Target, a DUF1330 domain-containing protein from Pseudomonadota: MSKLAYLVVDARSSDPERMTEYRRLAQIAVEKHGGRYLVRGAPYETLEGTWQPQRLVVLEFPSMDAARGFYDSPEYLAAREARAGVSDFDMVLAEAY

Starting nanobody, numbered sequentially rather than by an antibody scheme: QVQLVESGGGLVQAGGSLRLSCAVSGRTFGIDSLGWFRQAPGKEREFVAGIHWSSGRTYVADSAKGRFTISRDNAKNSVYLQMDSLKPEDTALYYCAAAYGDLSPTGNPVLWVDYWGQGTQVTVSS

Modelled complex:
């Protein structure tokens, strides 16, 4: 059985109207590739350090391969195009312990 | 296409109550949350309250905690903001909002609203 994978995102944007199409396409890509949202803009608290995500998103995938497949997929590439030039994401993919 | 229509605004005396309504139509797959924001003259639009559609989970801004309650009516596809113990500082244009994911007070939630209503004016006199 493959270990789960987690995608942790600080989703920053300068153009809210453009981001609606990104979020629509991202939802489709996530679901098609077996992902699920564990955190999608829920409250968070910075316990140490200075990191203050604009919008915190955590996704779970069934494997690292599934997560890479999602990121490189035509569906997510379309979503990345929709946010091009109006977003500044930090995004880290990590394998479960 | 999601459409949001607010109603229930008006003039009310300080200490009074008002109930805002937001009728939702055209909801697309994946819209998870509805909520209320407000904008006073000369100020930025700010989060007031949010409700997650399927779970019923709610969030309320600190400035409104204990005074405002958000709720929804599944049968009428509507979201409500019950506002009690109103203060002159609550005077603002109140907007219904819809979003993918949660609407909550952390981060910068205005930037992550996907659909806005036209707004309904609430004026609280002293």
């Amino acid at each position: 059985m493959s270990k789960l994978a987690y995608l942790v995102v600080d989703a920053r944007s300068s153009d809210p109207e453009r981001m609606t199409e990104y979020r629509r396409l991202a939802q489709i890509a996530v679901e098609k590739h077996g992902g699920r949202y564990l955190v999608r803009g829920a409250p968070y608290e910075t316990l140490e350090g200075t990191w203050q995500p604009q919008r915190l998103v955590v996704l779970e995938f069934p494997s690292m391969d599934a997560a890479r497949g999602f990121y490189d997929s035509p569906e997510y590439l379309a979503a990345r195009e929709a946010r091009a030039g109006v977003s500044d994401f930090d995004m880290v993919l990590a394998e479960a312990y | 296409q999601v459409q949001l229509v607010e109603s229930g605004g008006g003039l009310v005396q300080a200490g009074g109550s008002l109930r805002l309504s937001c009728a939702v139509s055209g909801r697309t797959f994946g819209i998870d949350s509805l909520g209320w924001f407000r904008q006073a003259p000369g100020k930025e639009r700010e989060f007031v309250a949010g409700i997650h559609w399927s779970s019923g989970r709610t969030y309320v801004a600190d400035s409104a905690k204990g005074r405002f309650t958000i709720s929804r009516d599944n049968a009428k596809n509507s979201v409500y903001l019950q506002m009690d113990s109103l203060k002159p500082e609550d005077t603002a244009l109140y907007y219904c909002a819809a979003a993918y994911g949660d609407l909550s007070p952390t981060g910068n939630p205005v930037l992550w609203v996907d659909y806005w209503g036209q707004g309904t004016q609430v004026t609280v006199s002293s």

Every structure here, and every effect on binding, is predicted by computation rather than measured.

## Candidate 1: L111G

L111G, in the binder's CDR3, is computed to be unfavorable. Leu111 rests against the target's Pro16 and Gln54, whereas glycine only grazes target Pro16 and Arg23. Binder Thr106 and Trp112 also lose hydrogen bonds, so the leucine may help seat the surrounding loop.

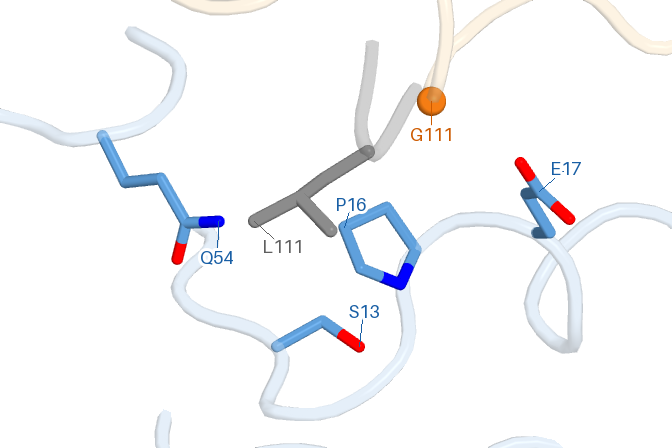
L111G near target Ser13, Pro16, Glu17 and Gln54, with the old side chain gray, the new one orange and target residues blue. The close-ups each come from a single predicted structure, whose polar contacts are dashed; a bond that most other predictions lack is treated as absent in the text.

## Candidate 2: L111F

Phenylalanine at the same position, L111F, is computed to be unfavorable too. The ring keeps the contact with target Pro16 but not Gln54, and binder Trp112 again loses its hydrogen bond to Gln54. Leucine's shape seems to matter beyond its hydrophobicity.

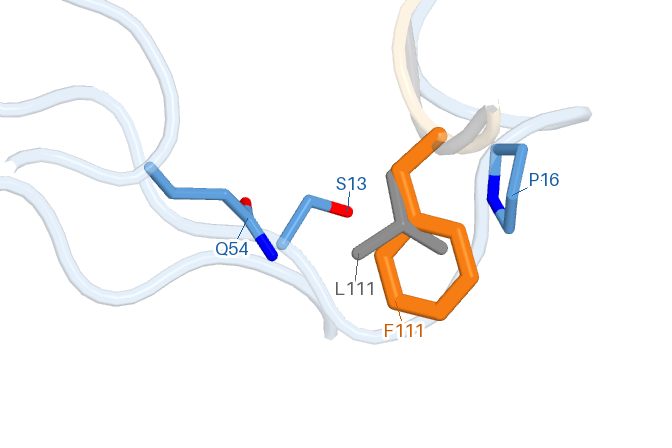
L111F beside target Ser13, Pro16 and Gln54.

## Candidate 3: F29D and D102S

Together, F29D in CDR1 and D102S in CDR3 are computed to be unfavorable. Neither residue at binder position 29 touches the target consistently. Ser102 preserves what aspartate does, packing against target Gly41 and Ala42 and making backbone hydrogen bonds with Arg40 and Arg55. The losses are hydrogen bonds from binder Thr106, Asn108 and Trp112, and cannot be pinned on either mutation.

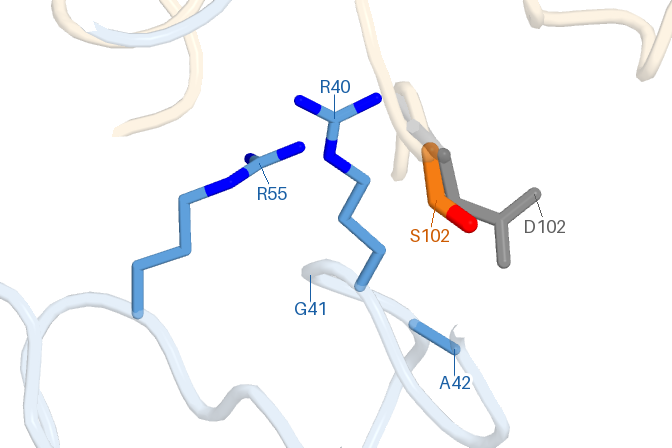
D102S among target Arg40, Gly41, Ala42 and Arg55.

## Candidate 4: D102E and L111F

Combining D102E with L111F is computed to be unfavorable. The longer Glu102 holds on to target Arg40 and Ala42 but gives up Gly41 and Arg55, while Phe111 finds no stable contact. Binder Ser104 and Thr106 lose hydrogen bonds, and binder Arg27 approaches the like-charged target Arg24. L111F is already costly alone, so the glutamate's share is unclear.

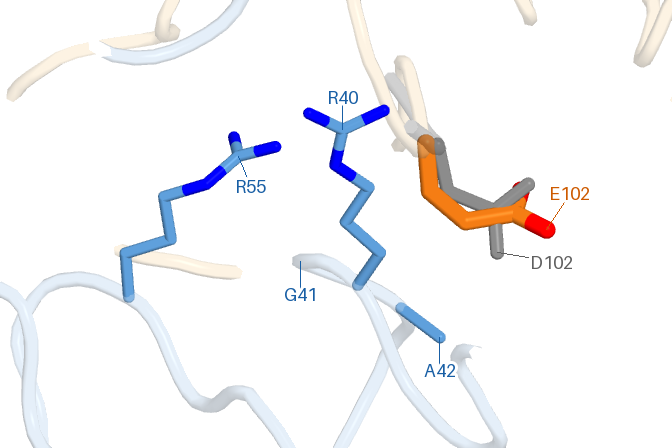
D102E with target Arg40, Gly41, Ala42 and Arg55.

## Candidate 5: F29L and S104N

The pair F29L and S104N is computed to be favorable. Unlike phenylalanine, Leu29 settles against Gln27 and Glu31 on a target helix, presumably along their aliphatic portions. Asn104 keeps serine's hydrogen bond to the target Gly41 backbone and its packing on Pro43. The new CDR1 contact may outweigh contacts lost by binder Thr106 and Asn108, though neither mutation is tested alone. Both enter the parent sequence.

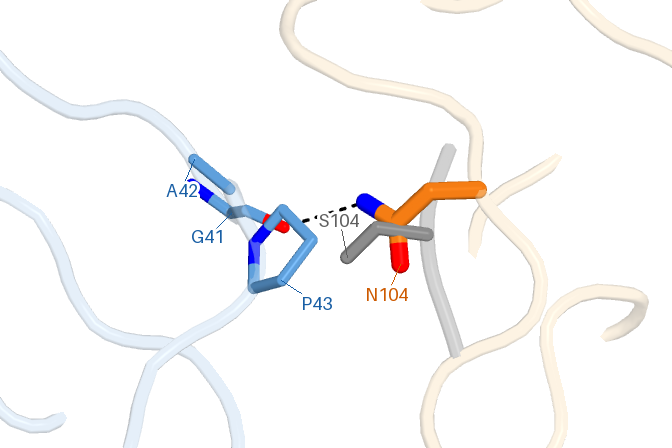
S104N next to target Gly41, Ala42 and Pro43.

## Candidate 6: D102E and L111F

On the new parent sequence, D102E with L111F is computed to be roughly neutral. Glu102 again loses the hydrogen bond to target Arg55 but now retains Gly41. Phe111 leaves target Pro16, and binder Asn104 loses its hydrogen bond to Gly41. The pair's cost apparently depends on its background; it is not carried forward.

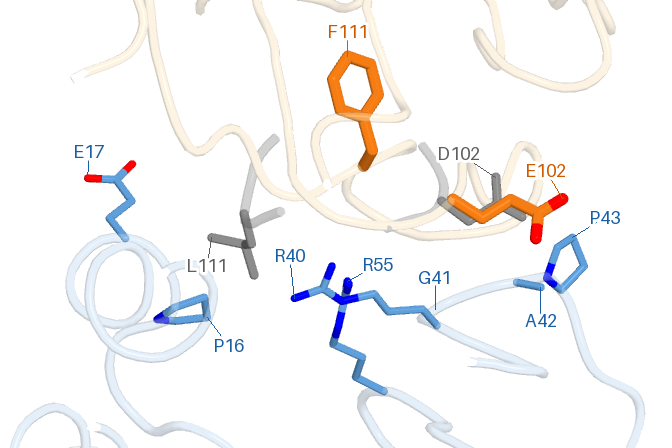
D102E and L111F with target Pro16, Glu17, Arg40 to Pro43, and Arg55.

## Candidate 7: H52N and G107S

H52N in CDR2 and G107S in CDR3 are together computed to be favorable. Neither position touches the target steadily before or after, and binder Asn104 loses its hydrogen bond to target Gly41, so the contacts do not explain the gain. An effect on loop conformation is possible. Both mutations join the parent sequence.

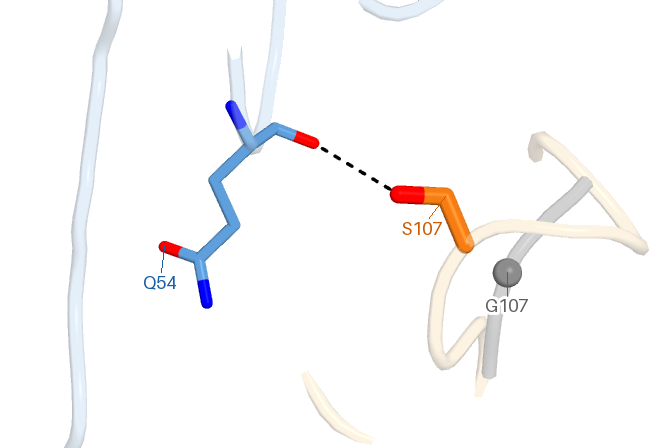
G107S near target Gln54.

## Candidate 8: P109G

For P109G in CDR3, the change is computed to be unfavorable. Neither residue has a lasting target contact, and binder Val110 and Trp112 actually gain packing. Proline restricts the backbone while glycine frees it, so the cost may lie in a more flexible loop.

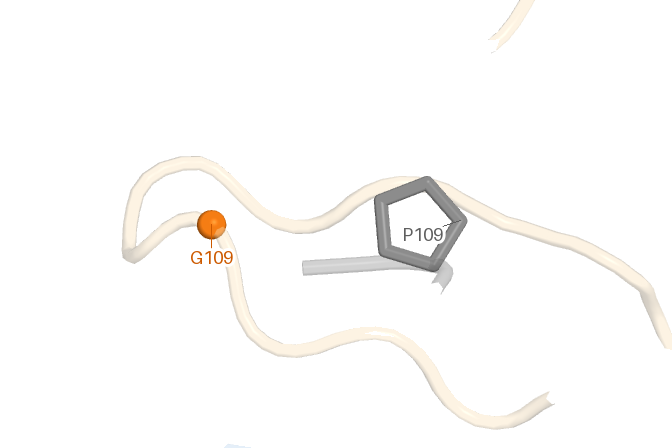
P109G, with the old binder laid onto the new pose and no target residue close enough to draw.

## Candidate 9: G30D

G30D in CDR1 is computed to be strongly unfavorable. Gly30 only brushes target Gln27 and Arg40, while Asp30 makes a backbone hydrogen bond to Gln27. Binder Asp32 also gains a salt bridge with Arg40, and Asn104 regains its bond to Gly41. These gains do not explain the penalty; the loop may need glycine's small size or backbone freedom.

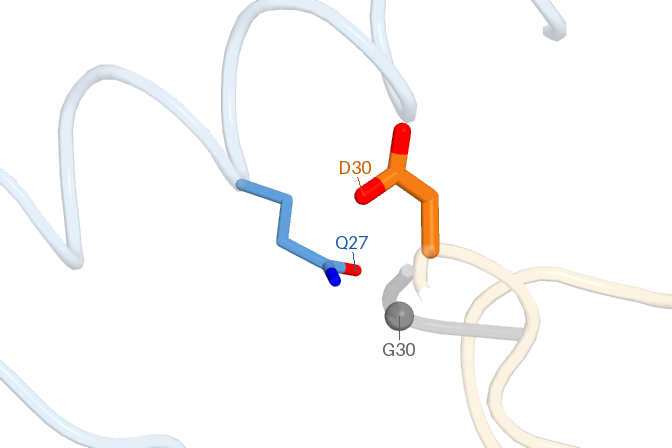
G30D beside target Gln27.

## Candidate 10: L111V and V113K

Introducing L111V and V113K in CDR3 is computed to be unfavorable. Val113 lies only loosely against target Thr20, whereas lysine forms a salt bridge with Glu17. But the shorter Val111 loses target Pro16, binder Trp112 stops packing on Gln54 and Arg55, and binder Asp102 loses its hydrogen bond to Arg55. An exposed ion pair is probably poor compensation.

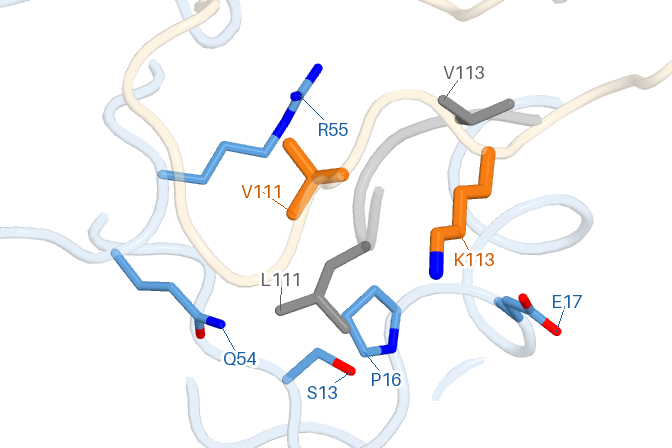
V113K and L111V with target Ser13, Pro16, Glu17, Gln54 and Arg55.

## Candidate 11: L29Y and G101P

L29Y with G101P is computed to be strongly unfavorable. Tyr29 packs against and hydrogen-bonds to target Glu31, which leucine only skims in this parent sequence. In CDR3, Pro101 presses on target Arg23 and Arg40, where glycine lightly touches Arg40 and Arg55. Its neighbors pay: binder Tyr100 loses Arg40 and Arg55, and Asp102 loses Ala42. Proline plausibly distorts this stretch, although its effect is not isolated.

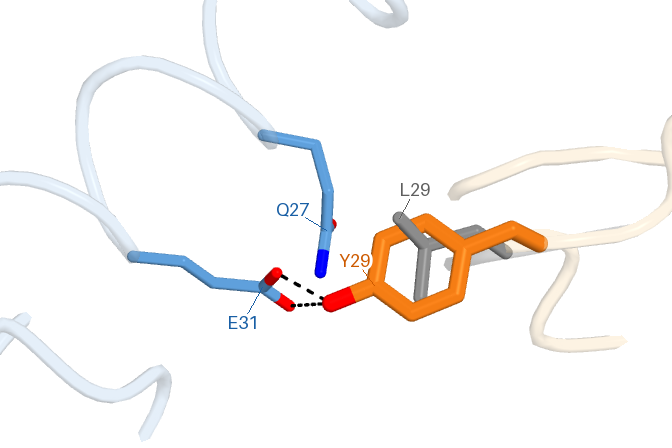
L29Y against target Gln27 and Glu31.

## Candidate 12: S107Y

The single mutation S107Y is computed to be strongly unfavorable. Ser107 has no persistent contact, while tyrosine packs on target Tyr44 and Gln54 and hydrogen-bonds to the Tyr44 backbone. The contacts alone give no reason for the penalty, though accommodating a large ring might strain CDR3.

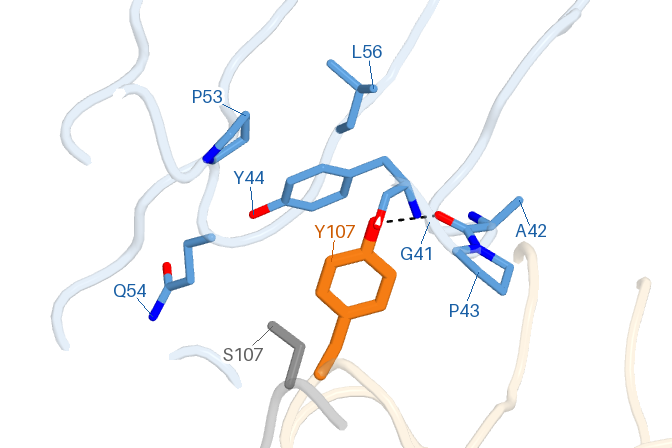
S107Y among target Gly41 to Tyr44, Pro53, Gln54 and Leu56.

## Candidate 13: G101I and Y115G

Making G101I and Y115G together is computed to be strongly unfavorable. In the parent sequence, Gly101 sits lightly against target Arg40 and Arg55, and Tyr115 grazes Thr20. The variant cannot be placed reliably on the target, so its contacts are unknown. Crowding at position 101 or lost support at the base of CDR3 could be responsible.

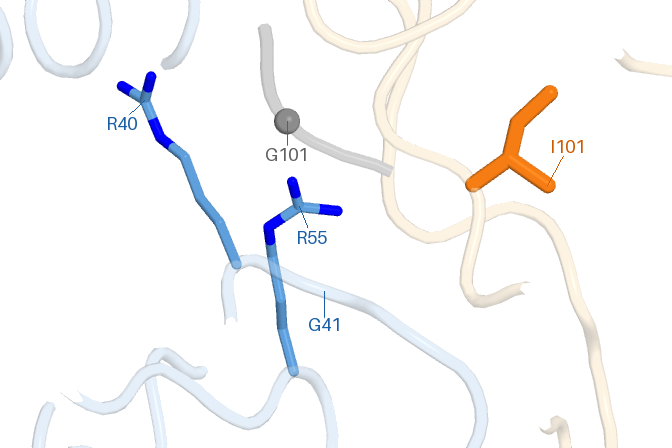
G101I, laid onto the earlier design's pose, with target Arg40, Gly41 and Arg55.

## Candidate 14: A99L

A99L, near the start of CDR3, is computed to be favorable. Neither alanine nor leucine makes steady contact with the target. However, binder Leu111 gains a main-chain hydrogen bond with target Glu17, while Asp102 loses its bond to Arg55. The larger side chain may brace CDR3 from within. Leu99 becomes part of the parent sequence.

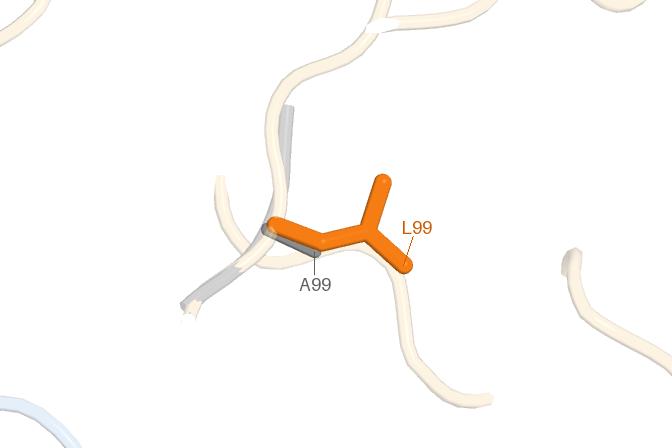
A99L, with no target residue close enough to draw.

## Candidate 15: Y115F

Removing a hydroxyl with Y115F is computed to be about neutral. Tyr115 now packs on target Thr20, and phenylalanine touches it more lightly. The hydroxyl seems to add little, and the parent sequence keeps tyrosine.

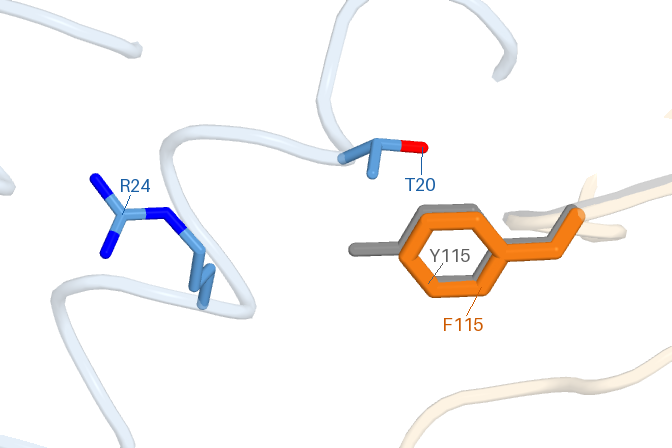
Y115F near target Thr20 and Arg24.

## Candidate 16: L29H

With L29H, the effect is computed to be unfavorable. Leucine here spans target Gln27 and Glu31; histidine contacts only Glu31, adding a hydrogen bond. Binder Tyr100 loses target Arg40, Leu111 loses Glu17, and binder Arg27 nears the similarly positive target Arg24. Nonpolar packing across both helix residues appears more useful than the polar bond.

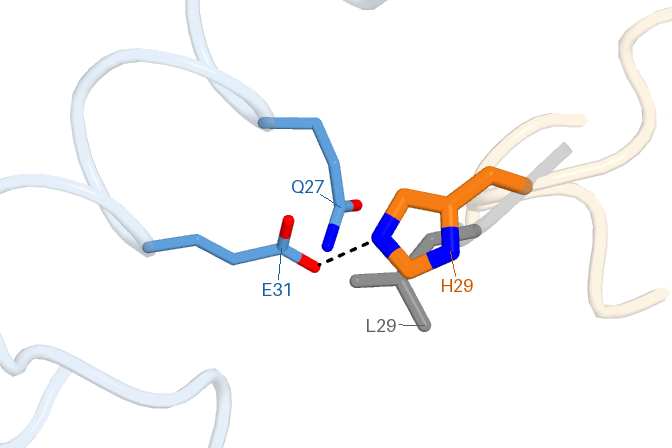
L29H facing target Gln27 and Glu31.

## Candidate 17: Y100N and Y115F

Y100N alongside Y115F is computed to be strongly unfavorable. Tyr100 packs against target Arg23, Arg24 and Arg40, a setting suited to an aromatic ring that can lie along arginine side chains. Asparagine keeps only the backbone hydrogen bond to Arg55. Phe115 leaves target Thr20, and binder Leu29 comes off the helix. Since Y115F alone is about neutral, losing Tyr100 is the likely cause.

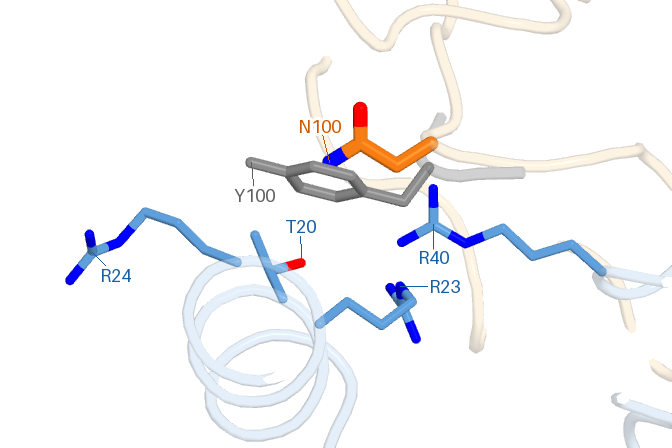
Y100N with target Thr20, Arg23, Arg24 and Arg40.

## Candidate 18: L29I and D102L

The combination of L29I and D102L is computed to be unfavorable. Ile29 retains target Gln27 but not Glu31. Leu102 reproduces aspartate's main-chain hydrogen bond with target Arg40 and its packing on Ala42, while binder Tyr59 loses Pro43. Poorer helix coverage or the loss of negative charge near the target's arginines could contribute.

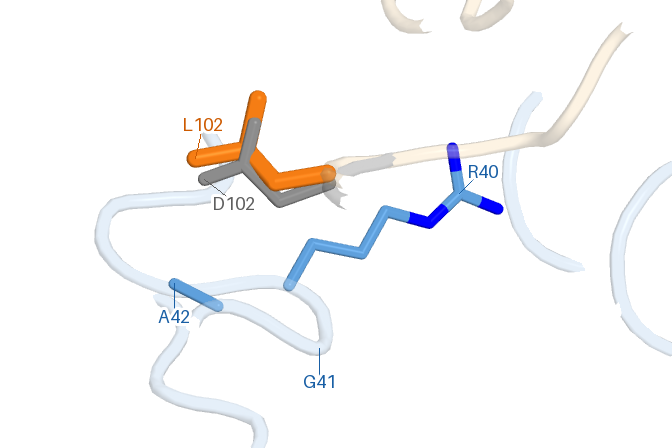
D102L beside target Arg40, Gly41 and Ala42.

## Candidate 19: Y59V and Y100E

Y59V in CDR2, paired with Y100E, is computed to be strongly unfavorable. Val59 loses tyrosine's packing on target Pro43. Glu100 forms a salt bridge with target Arg40 and keeps the backbone bond to Arg55, but abandons the ring's packing across the arginines. The pose shifts, and binder Leu29 loses the helix. Complementary charge does not seem to make up for the missing rings.

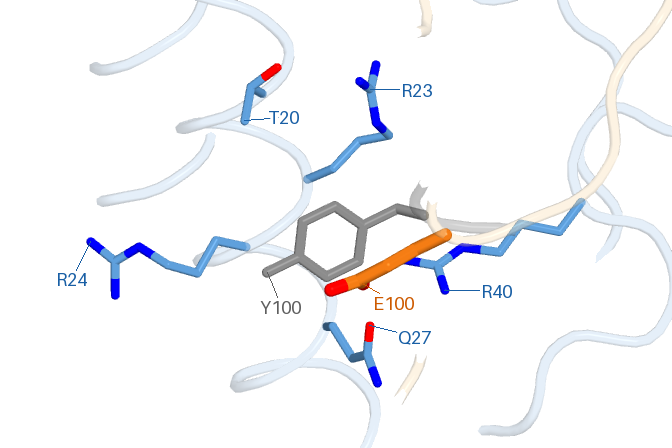
Y100E among target Thr20, Arg23, Arg24, Gln27 and Arg40.

## The final design and what the target wants

The best design is candidate 14, carrying F29L, H52N, A99L, S104N and G107S. It is computed to be much more favorable than the start, with a confidently predicted interface.

Final sequence: QVQLVESGGGLVQAGGSLRLSCAVSGRTLGIDSLGWFRQAPGKEREFVAGINWSSGRTYVADSAKGRFTISRDNAKNSVYLQMDSLKPEDTALYYCAALYGDLNPTSNPVLWVDYWGQGTQVTVSS

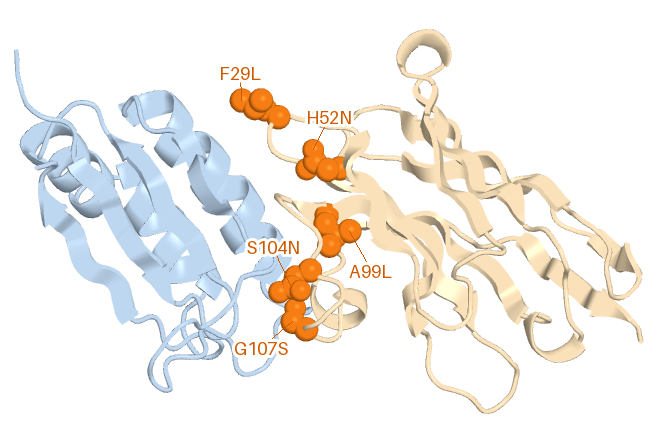
The final complex, target pale blue and binder pale orange, with side chains that differ from the start as orange spheres.

The predictions favor an interface carried mainly by CDR3. The binder needs an aromatic ring at position 100 against target Arg23, Arg24 and Arg40; both polar replacements, each made with another mutation, fare badly. Binder Asp102 pairs with the Arg40 backbone, a bond every tested side chain preserves, though no variant there improves on aspartate. Binder Asn104 and Tyr59 cover target Pro43.

Leucine is preferred at binder position 111, against target Pro16 and Glu17, and at 29, across Gln27 and Glu31. Binder Trp112 packs on Pro16, Gln54 and Arg55, while Asp114 bonds to Thr20 and forms a salt bridge with Arg23; neither is varied, so their importance is inferred from contacts. Position 115 accepts tyrosine or phenylalanine.

Away from direct contact, the predictions favor Leu99, Pro109 and the Asn52 and Ser107 pair, probably for loop shape. They argue for keeping glycine at 30 and, less certainly, at 101, and for avoiding a bulky ring at 107. They also argue against trading established packing for a new hydrogen bond or salt bridge, which repeatedly accompanies weaker predicted binding.